# Antibody mutations at the interface with RelE

The target was the bacterial addiction module toxin RelE.

Target sequence: MSYRIELTENFKKEAKRLIKKYASLRTEILELGKELAENPTTGIPLGNDVYKIRLGVASKNKGKAGGARVITFVKIIDETVYLLSIYSKGEIDSLTDNEIIDLIRDYL

Starting antibody Fv, numbered sequentially along each chain: VH: QVQLVESGGGLIQPGGSLRLSCAVSGFLFLAEAMTWVRQAPGKGLEWVSVIYAGGRTYYADSVVGRFTISRDNSKNTLYLQMNSLRAEDTAVYYCASAGELLNLTNALVYWGQGTLVTVSS VL: DIQMTQSPSTLSASVGDRVTITCRASQSIDDDLAWYQQKPGKAPKLLIYDADTLQSGVPSRFSGSGSGTEFTLTISSLQPDDFATYYCQQDYDYKRLTFGQGTKVDIK

Backbone model:
């Protein structure tokens, strides 16, 4: 049984905005979700079961380094990966620890 | 192709219990929120309960403490355990799903046919 | 709870008429509003999500507009298939997905 994937309300809001700019991102998010179900700890660990994933965006004409970032929280006991945030590389470099804590609060 | 099929409805006395099932086929990867919505005869739609992919559940005030939503991912089945049933719980009960992740919405794309629960002396 | 109030409760119209149904939220729900069509003995059918986005397979004579607290469903030229009851639903508060009371569209 694969890990369940849940998009948080914050992630959905951010994703809707980015997809208006970069239409291919819809497909890239779906492919990421399929990967995370099988490999929930994909990405760079940020501590506390939180990961940062570099996501290439074809319609932005950028590879993984210059595309988008997805922040995840892996709740092992529930076999669930929460997609917390998605942002463009040029807009934000990373989230602060307090921002991540705020995003996780409803899912603990 | 997603299909939702409810079962378990019937006639029950006030104070009784009933468990509804919703069989899901064509299950979408990135599992969606699953929802129960009911409709009393001649009345409008009333949201009852939701369970999210991660297992978190929420209930309408009219049913909290009496109804329990759950899911069994190994059987692709959603449940609604209804206890302490009252006449006002008489309704057609629908299971529904928010649909594909790509829509990024909690709006209910897929609906079952409904199952009738009648609570009567 | 966010209360959703539809108006009118019932309307009569002829084939070819332009029909407008209004939904008002008790607080701002951004664009997190869905519209459903229901015919007697059938399950509801999603028409519009995110206030103005047409669900796949829904005829283009249906359109939605609004944001914040006031929303409108419009049928540009009523067809025989459109005589039904219409419901709005907010999904802004993901913990309580409340419906409007419905609007019945009857043949004149």
């Amino acid at each position: 049984m694969s890990y369940r994937i849940e998009l948080t309300e914050n992630f959905k809001k951010e994703a809707k905005r980015l997809i208006k700019k970069y239409a291919s991102l819809r497909t890239e998010i779906l492919e990421l979700g399929k990967e995370l179900a099988e490999n929930p700890t994909t990405g760079i660990p940020l501590g506390n079961d939180v990961y940062k994933i570099r996501l290439g965006v074809a319609s932005k004409n950028k590879g993984k380094a210059g595309g988008a970032r997805v922040i995840t929280f892996v709740k092992i006991i529930d076999e669930t990966v929460y997609l917390l945030s998605i942002y463009s590389k040029g807009e934000i470099d990373s989230l602060t620890d307090n921002e991540i804590i705020d995003l996780i609060r409803d899912y603990l | 192709q997603v299909q939702l099929v409810e079962s378990g409805g019937g006639l029950i006395q006030p104070g009784g219990s009933l468990r509804l099932s919703c069989a899901v086929s064509g299950f979408l990867f990135l599992a969606e929120a699953m929802t129960w919505v009911r409709q009393a005869p001649g009345k409008g739609l009333e949201w009852v309960s939701v369970i999210y992919a991660g297992g978190r559940t929420y209930y309408a005030d009219s049913v909290v403490g009496r109804f329990t939503i759950s899911r069994d991912n190994s059987k692709n089945t959603l449940y609604l355990q209804m206890n302490s049933l009252r006449a006002e719980d008489t309704a057609v009960y629908y299971c529904a799903s928010a649909g594909e992740l790509l829509n990024l919405t909690n709006a209910l794309v897929y609906w079952g046919q409904g199952t009738l629960v009648t609570v009567s002396s | 709870d966010i209360q959703m109030t539809q108006s009118p409760s019932t309307l009569s119209a002829s084939v070819g008429d332009r029909v407008t149904i209004t939904c008002r939220a008790s607080q701002s729900i951004d664009d997190d509003l869905a519209w459903y069509q229901q015919k007697p003995g059938k399950a509801p059918k999603l028409l519009i999500y995110d206030a103005d986005t047409l669900q796949s397979g829904v005829p283009s004579r249906f359109s939605g507009s609004g944001s914040g607290t006031e929303f409108t469903l419009t049928i540009s030229s009523l067809q025989p298939d459109d005589f039904a009851t219409y419901y709005c639903q907010q999904d802004y508060d993901y913990k309580r997905l409340t419906f409007g009371q419905g609007t019945k569209v009857d043949i004149k």

All structures and binding outcomes described here were computed predictions, not measurements.

(1) The first trial combined VH Phe29Tyr with VH Arg56Phe and scored far below the starting design. VH Phe29 had rested against target Gly33 and Lys34, while VH Arg56 had hydrogen-bonded to the backbone of target Asp106 and lain against Tyr107. The variant could not be placed reliably. A phenylalanine side chain cannot donate that hydrogen bond, a plausible cause, although the mutations were not separated.

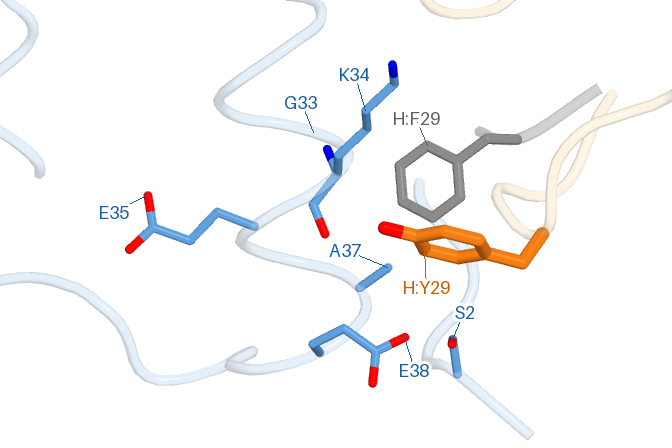
VH Phe29Tyr overlaid on the earlier pose near target Gly33 and Lys34, with the old side chain gray, the new one orange and target residues blue. Each close-up shows one of several predicted models, with close polar atoms joined by dashes; the text follows the consensus of the predictions, so the two can differ.

(2) VH Phe29Val with VH Ala31Val scored level with the starting design, which remained the current lead. VH Val29 gave up the ring's contacts and only grazed target Leu30, while VH Val31 brushed target Ile5 as alanine had. VH Arg71 came near the like-charged target Arg4. The aromatic ring appeared dispensable.

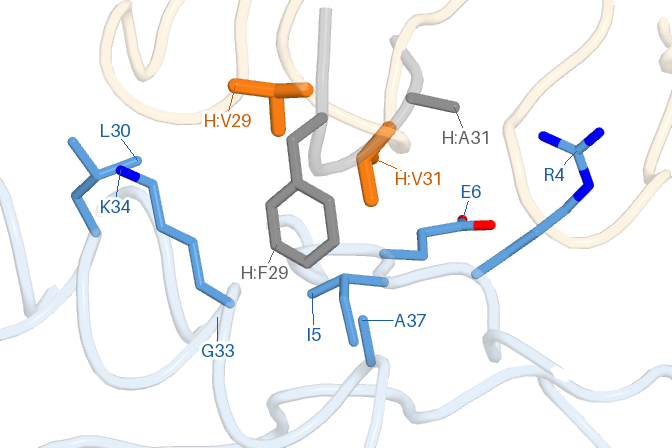
VH Phe29Val and Ala31Val near target Ile5, Leu30, Gly33 and Lys34.

(3) With VL Asp50Pro, the design scored far below the current lead. The aspartate, in CDR-L2, had formed a salt bridge with target Lys16, and no dependable pose emerged for the variant. Proline both removes the charge and constrains the backbone, so lost attraction could not be distinguished from a distorted loop.

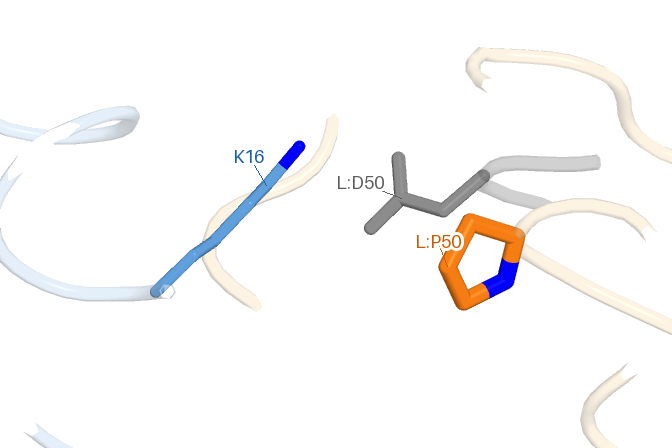
VL Asp50Pro beside target Lys16.

(4) VH Tyr52Arg and VH Gly54Leu, both in CDR-H2, together scored far below the current lead. VH Tyr52 had made glancing contact with target Glu6, to which the backbone of VH Gly54 hydrogen-bonded. The new complex was too uncertain to interpret. Glycine permits backbone angles that leucine disfavors, so the loop may have lost its shape.

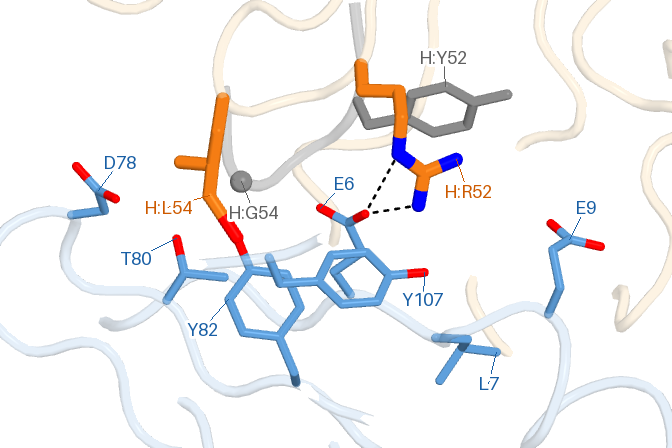
VH Tyr52Arg and Gly54Leu near target Glu6, Glu9 and Tyr82.

(5) VH Leu101Tyr scored about the same as the current lead and was not retained. The tyrosine, in CDR-H3, preserved leucine's packing against target Leu7 and also reached target Leu30, hydrogen-bonding to its backbone. This nonpolar patch apparently had room for a ring, but the added contacts brought no predicted advantage.

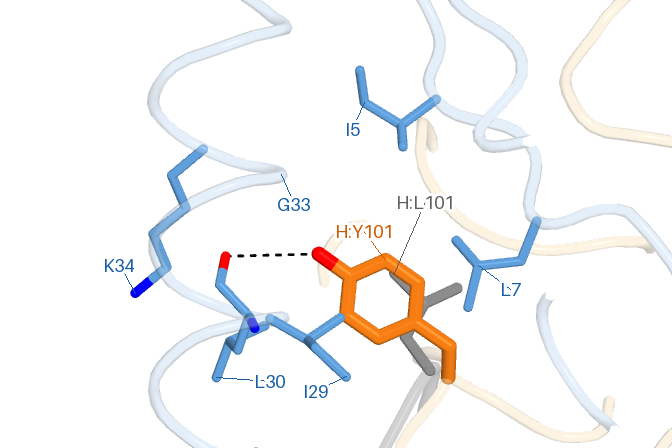
VH Leu101Tyr near target Leu7, Ile29 and Leu30.

(6) Pairing VH Phe29His with VH Leu101Met left the design on a par with the current lead, and neither was kept. VH His29 made no lasting contact, again suggesting that packing from this position mattered little. VH Met101 stayed against target Leu7 and added Ile5, consistent with a patch that accepted several hydrophobic shapes.

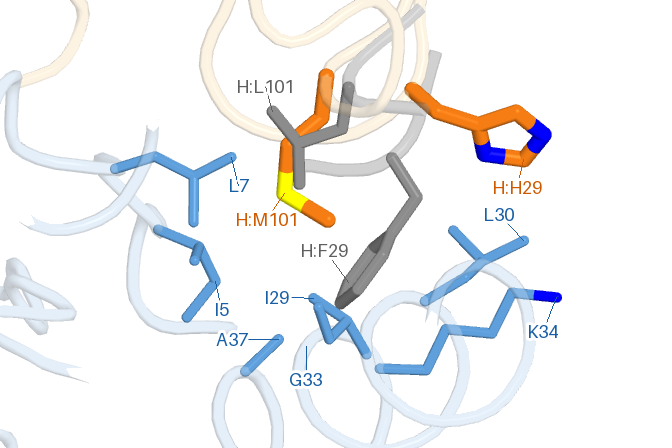
VH Phe29His and Leu101Met near target Ile5, Leu7, Gly33 and Lys34.

(7) The variant carrying VH Asn106Trp and VL Asp50Glu scored below the current lead. VH Asn106 had hydrogen-bonded to target Glu9 and Lys12, whereas tryptophan merely lay against them. VL Glu50 preserved the salt bridge to target Lys16, which VL Asp31 joined. Hydrogen bonds were also lost between the VH Leu104 backbone and target Lys16, and between VL Tyr94 and target Asp106. Putting bulk in place of a small polar partner for charged residues seemed the likelier cause, though it was not isolated.

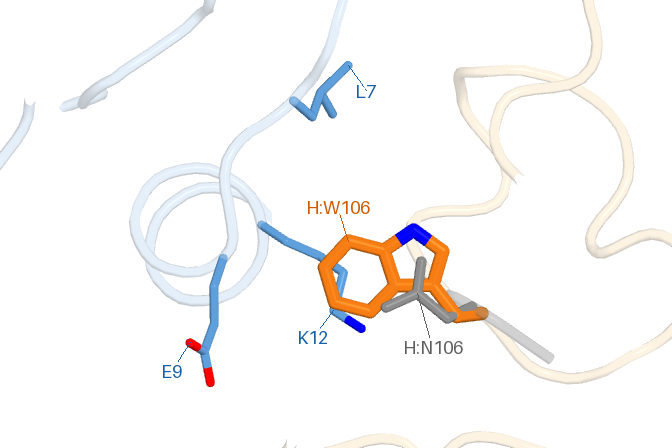
VH Asn106Trp near target Leu7, Glu9 and Lys12.

(8) VH Leu101Tyr, now accompanied by VH Leu104Arg, scored far below the current lead. The leucines had contacted target Leu7 and the Ala15–Lys16 stretch, respectively, and the variant had no trustworthy pose. Because the tyrosine alone had been tolerated, suspicion fell on the arginine, whose charge may have been repelled by target Lys12 and Lys16.

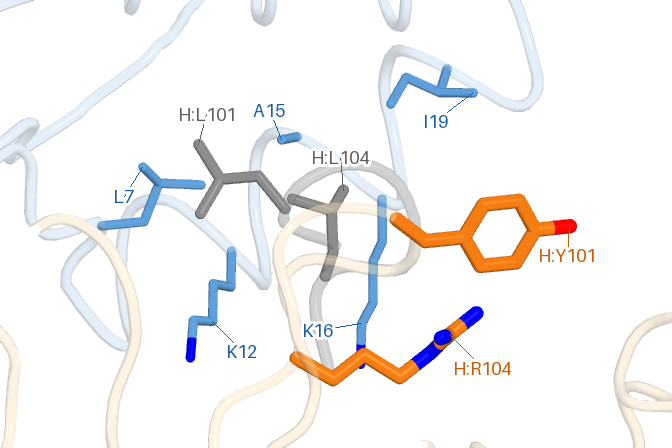
VH Leu101Tyr and Leu104Arg overlaid on the earlier pose near target Leu7, Lys12, Ala15 and Lys16.

(9) VH Leu28Met with VH Glu100Gln scored above the current lead and replaced it. Neither original residue had held a stable contact. VH Met28 now lay against target Lys34, and VH Gln100 packed against and hydrogen-bonded to target Lys12. Methionine's flexible chain suits the hydrocarbon stem of lysine, and an amide can accept a bond from its tip, but neither mutation could be credited alone. Elsewhere, VH Leu30 gained a main-chain hydrogen bond with target Ile5, while VH Leu104 lost its hold on target Lys16.

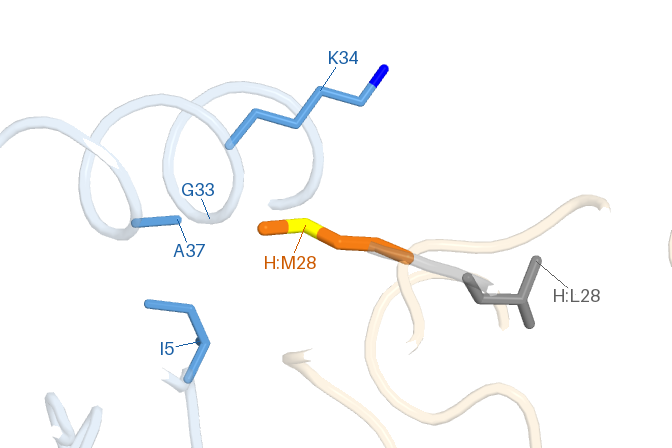
VH Leu28Met near target Gly33, Lys34 and Ala37.

(10) Adding VH Ala53Pro gave a design that scored above the current lead, and it was carried forward. Alanine had contacted target Glu6; proline covered both Ile5 and Glu6, and neighboring VH Tyr52 also settled against Glu6. The ring probably supplied nonpolar surface while steadying CDR-H2 beside this target strand.

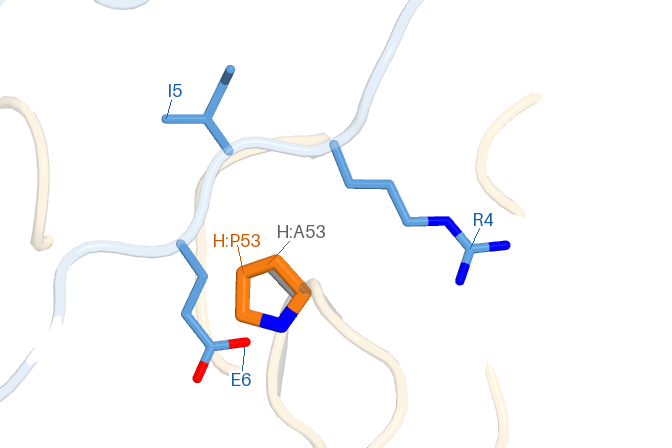
VH Ala53Pro beside target Arg4, Ile5 and Glu6.

(11) VH Ala98Ser and VH Leu102Glu jointly scored above the current lead, and both were retained. VH residue 98 had no persistent target contact in either form. VH Glu102 kept the backbone hydrogen bond to target Arg26 but lacked leucine's contact with target Leu30. VH Pro53 gained a backbone hydrogen bond to target Arg4, and VH Leu104 packed against target Lys12 and Lys16, while VH Ala31 and Gln100 lost some packing. An acid may suit this basic neighborhood, but no new salt bridge appeared, and the mutated residues' own contacts did not explain the gain.

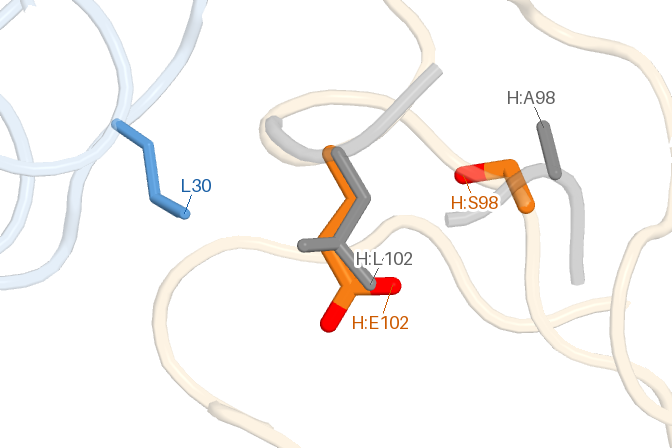
VH Ala98Ser and Leu102Glu with target Leu30.

(12) VH Leu101Lys scored far below the current lead. Leucine had by then nestled among target Leu7, Ile29, Leu30 and Gly33, whereas lysine found no stable partner. The antibody shifted, breaking the contacts of VH Met28 with target Lys34 and of VH Leu30 with target Arg4 and Ile5. Since tyrosine and methionine had been tolerated earlier, the likely problem was a charge in a hydrophobic patch.

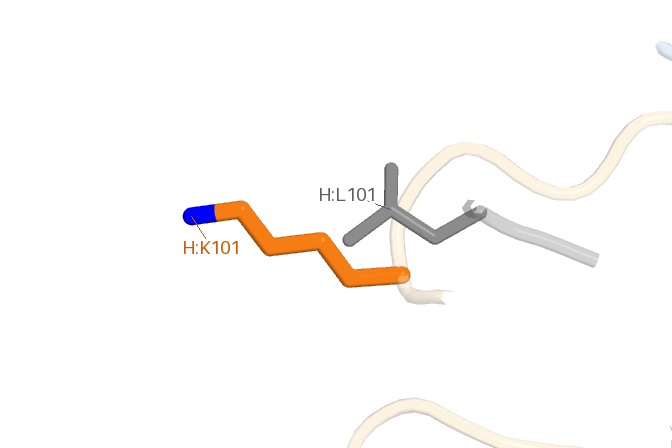
VH Leu101Lys, with the old binder overlaid on the new pose and no target residue near enough to draw.

(13) Together, VH Tyr52Phe and VH Arg56Thr scored far below the current lead. VH Tyr52 had lightly touched target Glu6, and VH Arg56 had hydrogen-bonded to the backbones of target Asp106 and Leu108 despite the nearby positive charge of target Lys75. The variant adopted another pose, with VH Phe52 against target Glu9, Asp106 and Tyr107, and VH Thr56 against target Arg105 and hydrogen-bonded to Asp106. Losing arginine's reach may have released the original arrangement, although the missing tyrosine hydroxyl could have contributed.

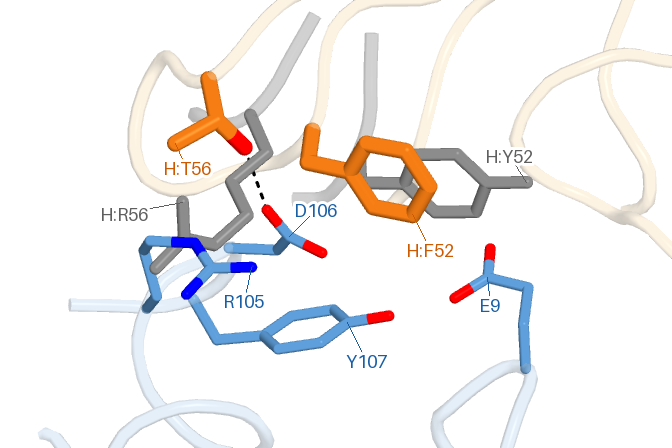
VH Tyr52Phe and Arg56Thr, with the old binder overlaid on the new pose, near target Glu9, Arg105, Asp106 and Tyr107.

(14) A design with VH Leu30Pro and VH Arg56Gly scored far below the current lead. VH Pro30 still touched target Arg4 but lost the main-chain hydrogen bond with target Ile5, plausibly because proline has no amide hydrogen. VH Gly56 kept none of arginine's bonds to the target's C-terminal end. Either loss could have accounted for the result.

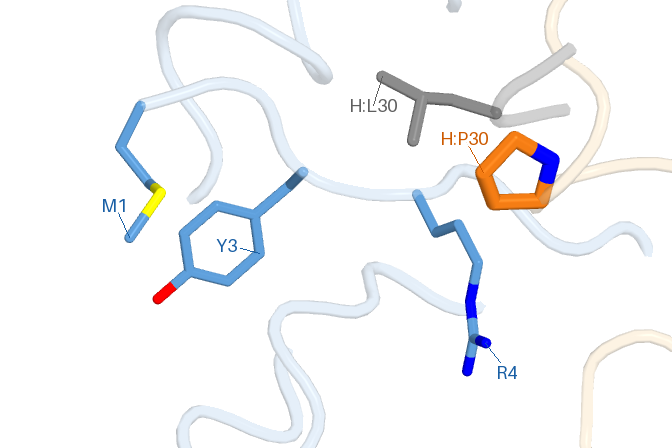
VH Leu30Pro near target Met1, Tyr3 and Arg4.

(15) VL Asp50Tyr scored roughly even with the current lead and was not adopted. Tyrosine kept the packing against target Lys16 without the salt bridge, and VH Leu104 lost its packing against target Lys12 and Lys16. VL Asp31 formed a bridge to Lys16, perhaps compensating. This tolerance suggested that the proline in trial 3 had cost more than a charge, possibly by bending the loop.

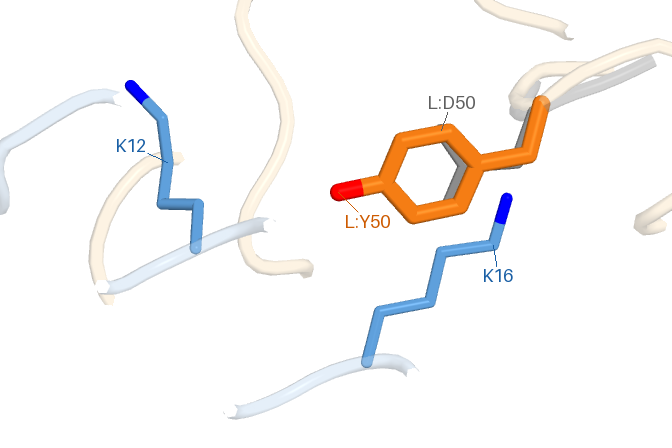
VL Asp50Tyr near target Lys12 and Lys16.

The best design overall came from trial 11 and carried VH Leu28Met, Ala53Pro, Ala98Ser, Glu100Gln and Leu102Glu, with VL unchanged. It scored far above the starting design, and its interface was predicted with confidence.

Final sequence: VH: QVQLVESGGGLIQPGGSLRLSCAVSGFMFLAEAMTWVRQAPGKGLEWVSVIYPGGRTYYADSVVGRFTISRDNSKNTLYLQMNSLRAEDTAVYYCASSGQLENLTNALVYWGQGTLVTVSS VL: DIQMTQSPSTLSASVGDRVTITCRASQSIDDDLAWYQQKPGKAPKLLIYDADTLQSGVPSRFSGSGSGTEFTLTISSLQPDDFATYYCQQDYDYKRLTFGQGTKVDIK

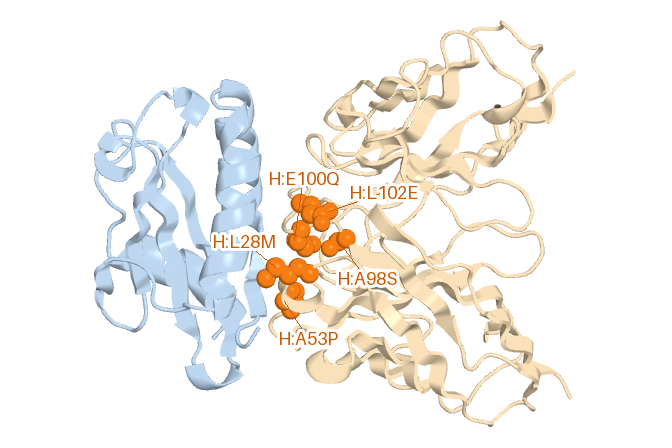
The whole final complex, with the target pale blue, the binder pale orange and side chains that differ from the start as orange spheres.

The predictions favored a binder that engaged the target's Arg4–Glu6 strand through the backbones of VH Leu30, Pro53 and Gly54. They also favored an uncharged, largely hydrophobic side chain at VH 101 against target Leu7 and Leu30, and arginine at VH 56 reaching the target's C-terminal backbone, although that arginine was never replaced alone. The charged helix bearing target Glu9, Lys12 and Lys16 was best matched by amides at VH 100 and 106, leucine at VH 104, and acidic VL residues such as Asp32 and the replaceable Asp50. VH Met28 against target Lys34 and VH Glu102 beside target Arg26 each belonged to a favored pair of mutations, while VH 29 tolerated valine and histidine. The predictions argued against lysine at VH 101 and proline at VL 50 and, on the weaker evidence of paired mutations, against proline at VH 30, arginine at VH 52 or 104, and bulk at VH 54 or 106.